# Nanobody design against a plastocyanin/azurin family protein

The target was a plastocyanin/azurin family copper-binding protein from Hyphomicrobium.

Target sequence: MPKIKLSVVLVGLLQFALTAPTSAGEIARVTINQLAFSPSDIEAKVGDTVEWINGDFIDHTATAKTGEWDVTIVAGHSAQLRLTRAGSFSYFCRVHPNMTGTINVVAN

Starting nanobody, numbered sequentially along the chain: QVQLQESGGGLVQAGGSLRLSCAASGRTSSITQYAWFRQTPGKEREFVAAIILSKGIALYADSVKGRLTISRGNAKNTVSLQMNVLKPDDTAVYYCAAQTKVDGIVERYWGQGTQVTVSS

All structures and binding outcomes were computed, not measured.

## 1. Q33Y, A98V, R108F

Binder Q33 (CDR1) hydrogen-bonded to target D56 and R108 (CDR3) to its backbone. Both packed on target F57, which A98 (CDR3) only grazed. The variant scored far below the starting design, which remained the template. It had no reliable pose, and no single substitution could be blamed.

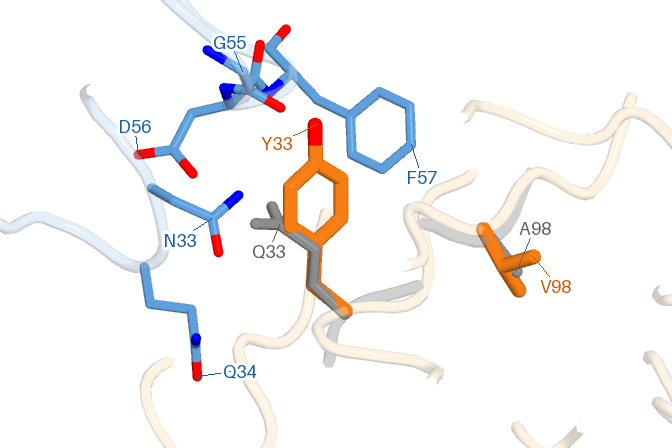
Q33Y and A98V overlaid on the earlier pose near target D56 and F57, with old side chains gray, new ones orange and target residues blue. Here and below, any dashes link polar atoms that lie close in one sampled model; the discussion ignores those that don't recur across predictions.

## 2. Q33E

This substitution changed only binder Q33, the partner of target D56 and F57. The variant underperformed the template in silico and was dropped. Its pose was uncertain, but a carboxylate beside D56 may have been unfavorable in these surroundings.

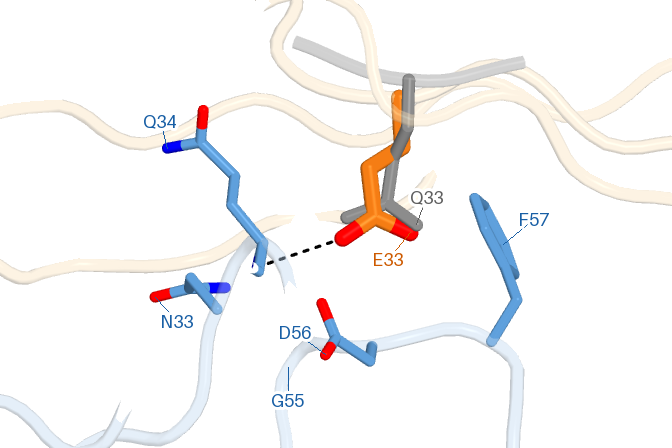
Q33E near target D56 and F57.

## 3. S54L

In CDR2, binder S54 hydrogen-bonded to target Q34. Leucine scored level with the template and was not kept. It packed on Q34 instead, while binder I57 lost contact with target L35, suggesting a roughly even trade.

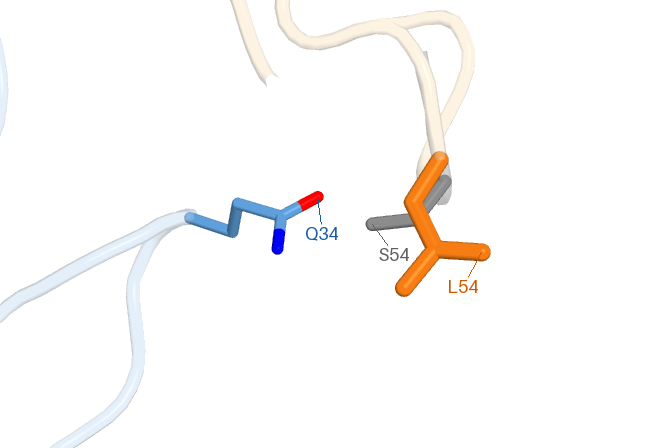
S54L beside target Q34.

## 4. I57N

Binder I57 (CDR2) rested against target L35. With asparagine, the nanobody was predicted to bind more weakly, so isoleucine stayed. No dependable pose emerged, though a polar amide is plausibly a poorer neighbor for leucine.

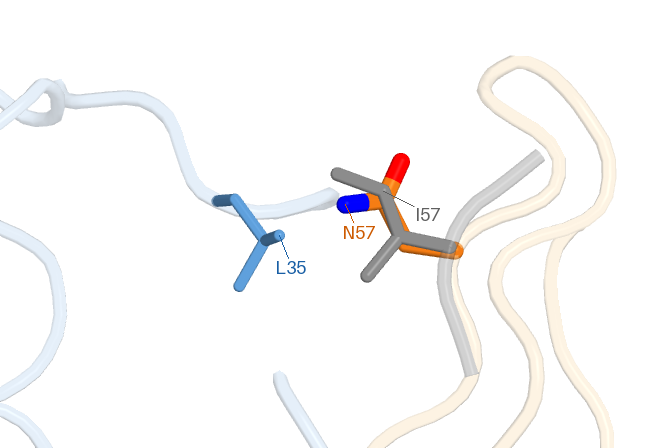
I57N beside target L35.

## 5. R108Y

Binder R108 lay on target F57 and hydrogen-bonded to the backbone of target D56. The tyrosine variant scored far above the template and replaced it. Y108 hydrogen-bonded to the backbone of target G55 and packed on both G55 and F57. Its rigid ring probably suited the exposed glycine and phenylalanine better than a flexible, charged chain.

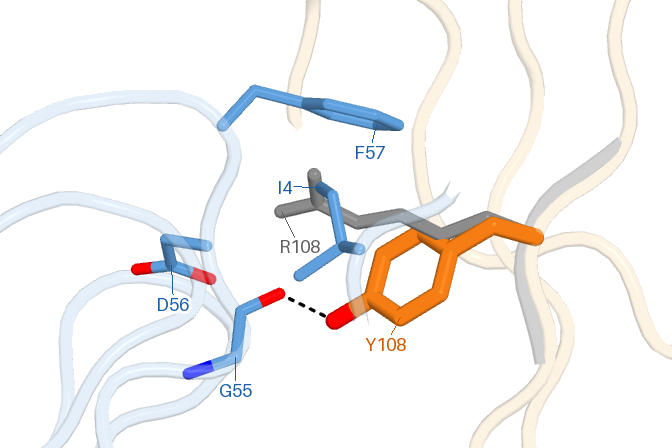
R108Y near target G55, D56 and F57, with the old binder laid onto the new pose.

## 6. Q99R, K101V, Y108F

In CDR3, binder Q99 and Y108 each hydrogen-bonded to the target G55 backbone and packed on F57. Q99 also bonded to target N33, while K101 only brushed target N33 and Q34. The variant was predicted to bind much more weakly and was discarded. It could not be placed with confidence; altering both partners of G55 may have been costly.

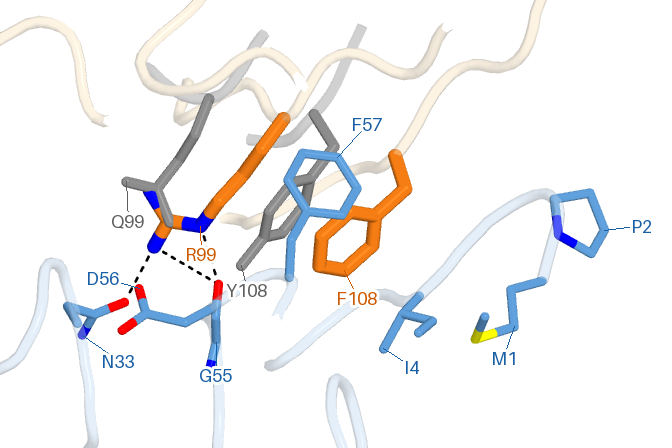
Q99R and Y108F near target N33, G55 and F57.

## 7. K55Y, Q99L, K101S

Binder K55 (CDR2) packed on target Q34 and L35, Q99 bridged target N33 and G55, and K101 sat at the interface edge. The combination fell far below the template in silico and was set aside. There was no trustworthy pose. Leucine could not supply Q99's side-chain hydrogen bonding, although the other substitutions may also have mattered.

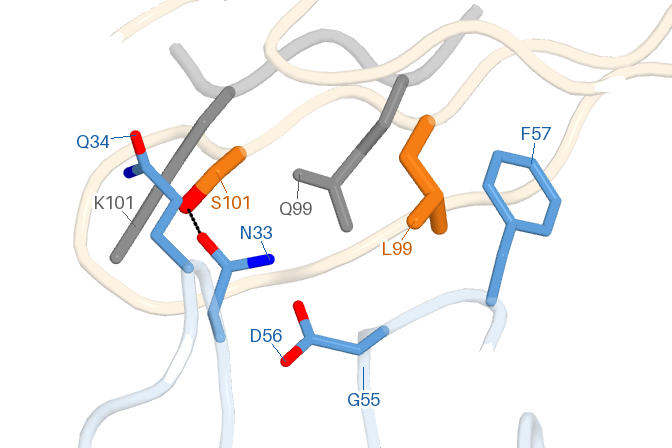
Q99L and K101S near target N33, Q34 and G55.

## 8. Q99R

Here only binder Q99 changed, with its hydrogen bonds to target N33 and G55 and its packing on F57. The variant scored far below the template, again without a credible pose, and Q99 stayed. Arginine alone could thus account for the result of variant 6. The site seemed to need a neutral amide, which both donates and accepts hydrogen bonds.

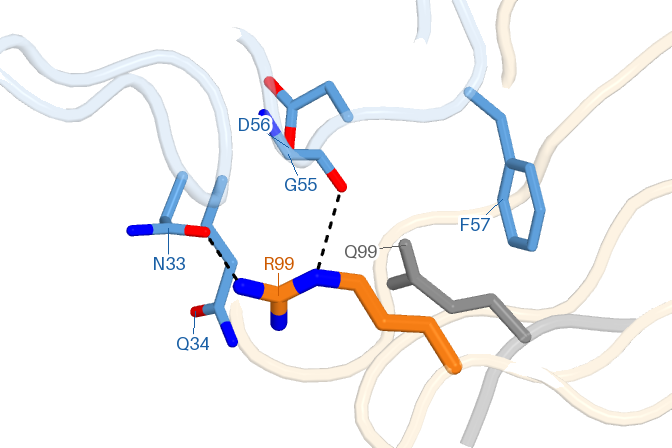
Q99R near target N33, G55 and F57.

## 9. A35M, K55S, A98I

Binder A35 (CDR1) packed on target F57, A98 was marginally in contact with it, and K55 lay against target Q34 and L35. This variant heavily underperformed in silico and was not retained. No pose was well defined, but enlarging two alanines may have crowded the space for F57.

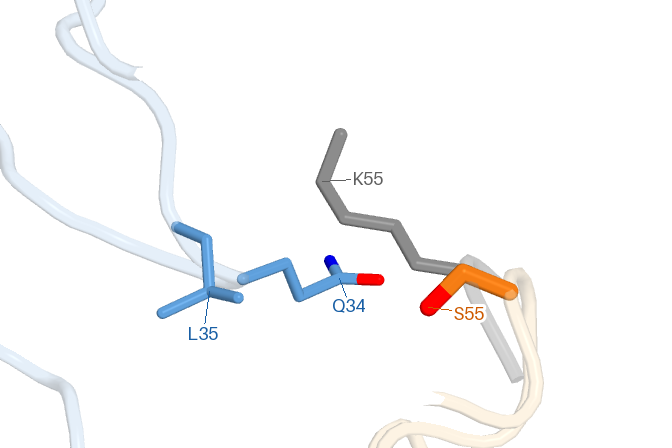
K55S overlaid on the earlier pose beside target Q34 and L35.

## 10. I52W, K55S, L59V

In CDR2, binder I52 and K55 covered target Q34 and L35, and L59 met target I58. Predicted binding was much weaker, leaving the template unchanged.

W52 kept the old contacts and added packing and a hydrogen bond with target D56. S55 hydrogen-bonded to target Q34, and V59 touched target L35 and I58. However, binder T32 lost target Q34, binder Q33 lost its bond to D56, and binder I57 lost L35. The bulky tryptophan may have displaced these neighbors, though it was never tested alone.

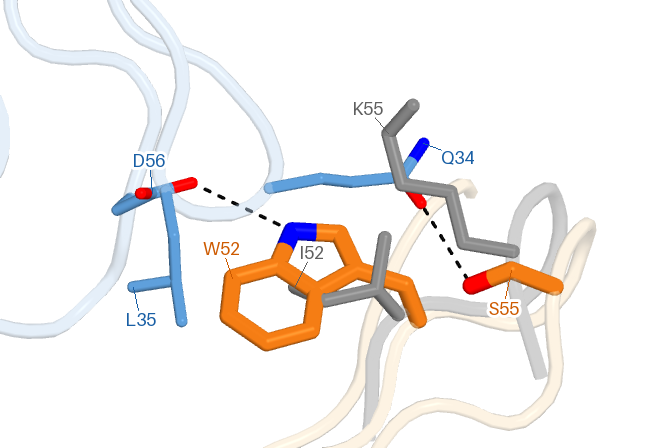
I52W and K55S near target Q34, L35 and D56, with the old binder laid onto the new pose.

## 11. T32D, Q33E, V106F

In CDR1, binder T32 packed on target Q34, and Q33 engaged target D56 and F57. V106 (CDR3) scarcely reached target N33. The variant outperformed the template in silico, and all three substitutions were carried forward.

D32 kept the Q34 contact and hydrogen-bonded to target N33. E33 bonded to the target Q34 backbone and packed on D56 and F57, despite sharing D56's charge. F106 spread across target T31, N33, I53 and G55, and binder S54 gained a backbone hydrogen bond with Q34. Since Q33E alone had scored lower on an earlier template, the added contacts may have offset the repulsion, but credit could not be divided.

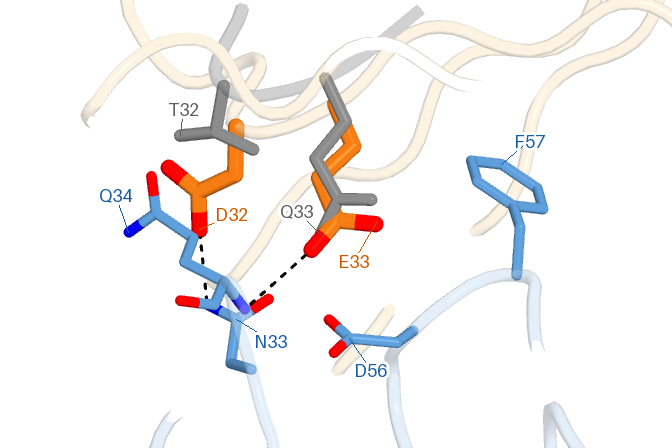
Q33E and T32D near target N33, Q34, D56 and F57.

## 12. Y34F

Binder Y34 (CDR1) made only glancing contact with target F57. The score was essentially unchanged, and tyrosine stayed. Phenylalanine was just as peripheral, so the hydroxyl apparently contributed little.

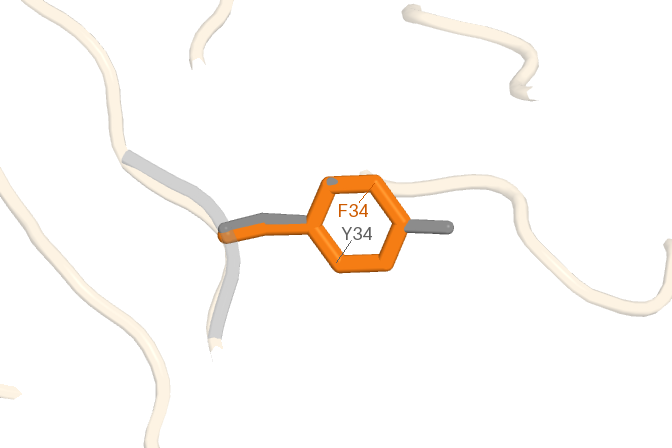
Y34F, with no target residue close enough to draw.

## 13. K101F

In the current template, binder K101 hydrogen-bonded to target T31. The phenylalanine variant was predicted to bind more tightly and became the template. F101 packed on T31, a strand residue also covered by binder F106. Nonpolar contact there was probably worth more than a hydrogen bond from a mobile lysine.

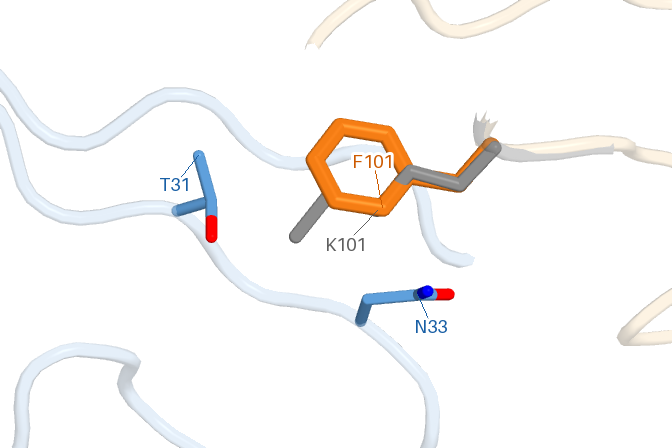
K101F near target T31 and N33.

## 14. D32M

Binder D32 hydrogen-bonded to target N33 and packed on Q34. Methionine performed about equally in silico and was not adopted. The N33 bond disappeared, but M32 packed on target Q34 and formed a backbone hydrogen bond with it. Binder E33 and S54 also gained contacts with Q34, which may have compensated.

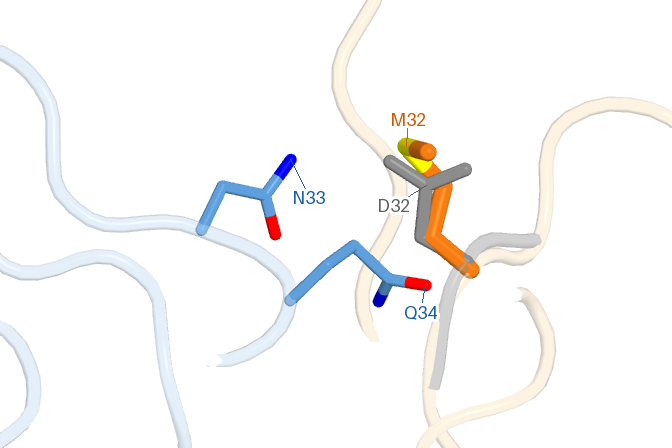
D32M beside target N33 and Q34.

## 15. S54F

Binder S54 still hydrogen-bonded to target Q34. The variant scored on a par with the template, so serine remained. F54 made a backbone hydrogen bond with Q34, and binder K55 gained bonds to the backbone of target Q34 and L35. As with leucine, the serine side chain appeared dispensable.

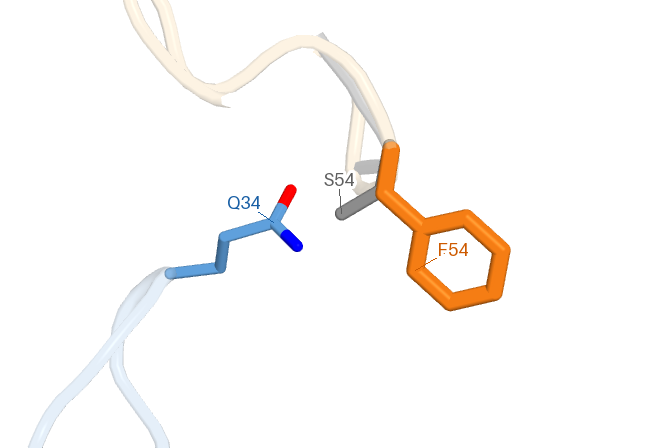
S54F beside target Q34.

## 16. E33L, A98F, F106G

Binder E33 bonded to the target Q34 backbone and packed on Q34, D56 and F57. A98 skirted F57, and F106 covered target T31, N33, I53 and G55. The variant scored far below the template and was dropped. Its pose was unresolved, so the loss of F106's broad contact, the loss of E33's polarity and crowding at 98 all remained possible causes.

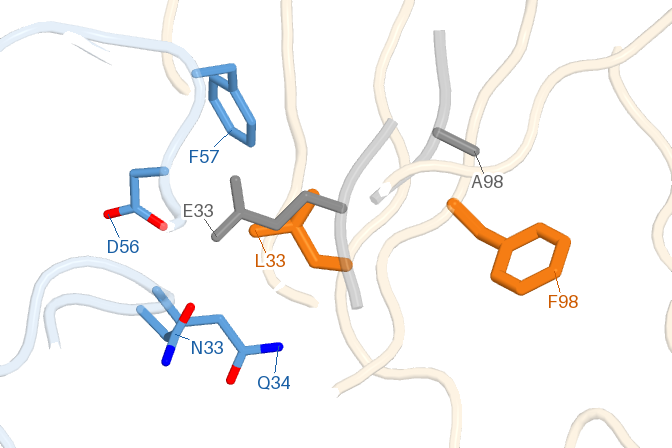
E33L and A98F near target Q34, D56 and F57.

## 17. D32S, E33R, F101L

Binder D32 and E33 hydrogen-bonded to target N33 and the Q34 backbone, respectively, and F101 rested on target T31. Much weaker binding was predicted, and the template stood. Although arginine might have paired with target D56, no convincing pose formed, and the cause could not be isolated.

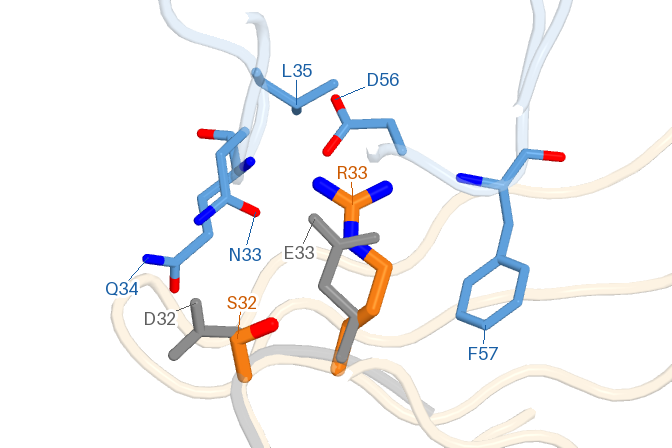
E33R and D32S overlaid on the earlier pose near target N33, Q34 and D56.

## 18. Y108L

Binder Y108 hydrogen-bonded to the target G55 backbone and packed on G55 and F57. Leucine underperformed by a wide margin in silico and was rejected. L108 touched only F57, and binder Q99 gained packing on G55 but lost its bond to target N33. Hydrophobic contact alone seemed insufficient: tyrosine probably both anchored G55 and helped position Q99.

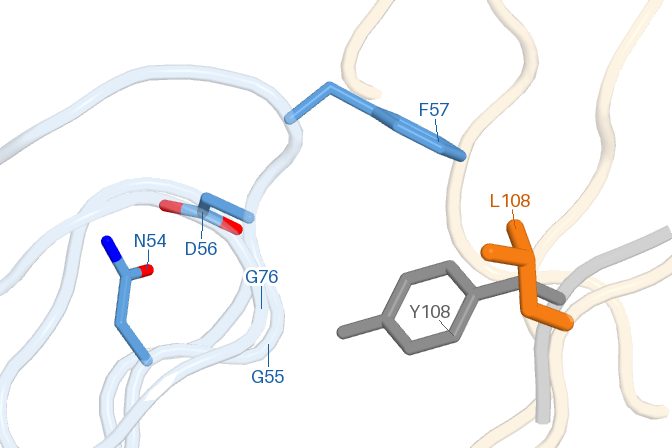
Y108L near target G55, D56 and F57.

## What the predictions favored

The best design was variant 13, carrying T32D, Q33E, K101F, V106F and R108Y. It scored far above the start, with a confidently modelled interface.

Final sequence: QVQLQESGGGLVQAGGSLRLSCAASGRTSSIDEYAWFRQTPGKEREFVAAIILSKGIALYADSVKGRLTISRGNAKNTVSLQMNVLKPDDTAVYYCAAQTFVDGIFEYYWGQGTQVTVSS

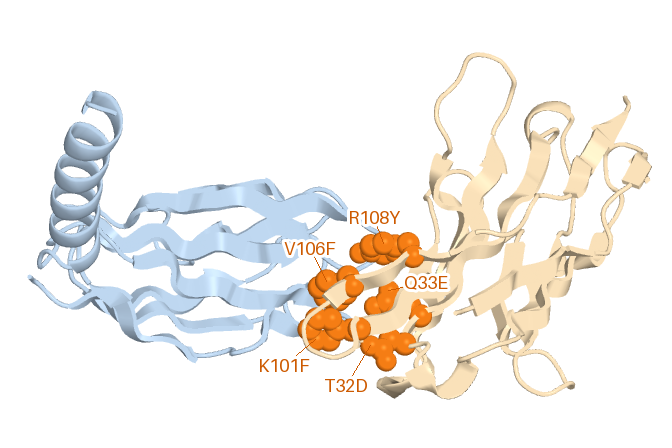
The final complex, with the target pale blue, the binder pale orange and side chains that differ from the start as orange spheres.

The predictions favored enclosing target F57 with small binder residues (A35, A97) and aromatic ones (F37, F47, Y108), while Q99 and Y108 hydrogen-bonded to the target G55 backbone and Q99 also to N33. The clearest preferences were glutamine at binder 99 and tyrosine at 108.

Nonpolar side chains suited the flanks: binder F101 and F106 on target T31, F106 also on I53, binder I52 and I57 on target L35, and binder F47 and L59 on target I58. Binder positions 32, 34 and 54 tolerated change without gain, and E33 was favored only as part of a combination.

The models argued against arginine at binder 99, leucine at 108 and asparagine at 57. Larger residues at 35, 52 or 98 also warranted caution, although they were tried only alongside other substitutions.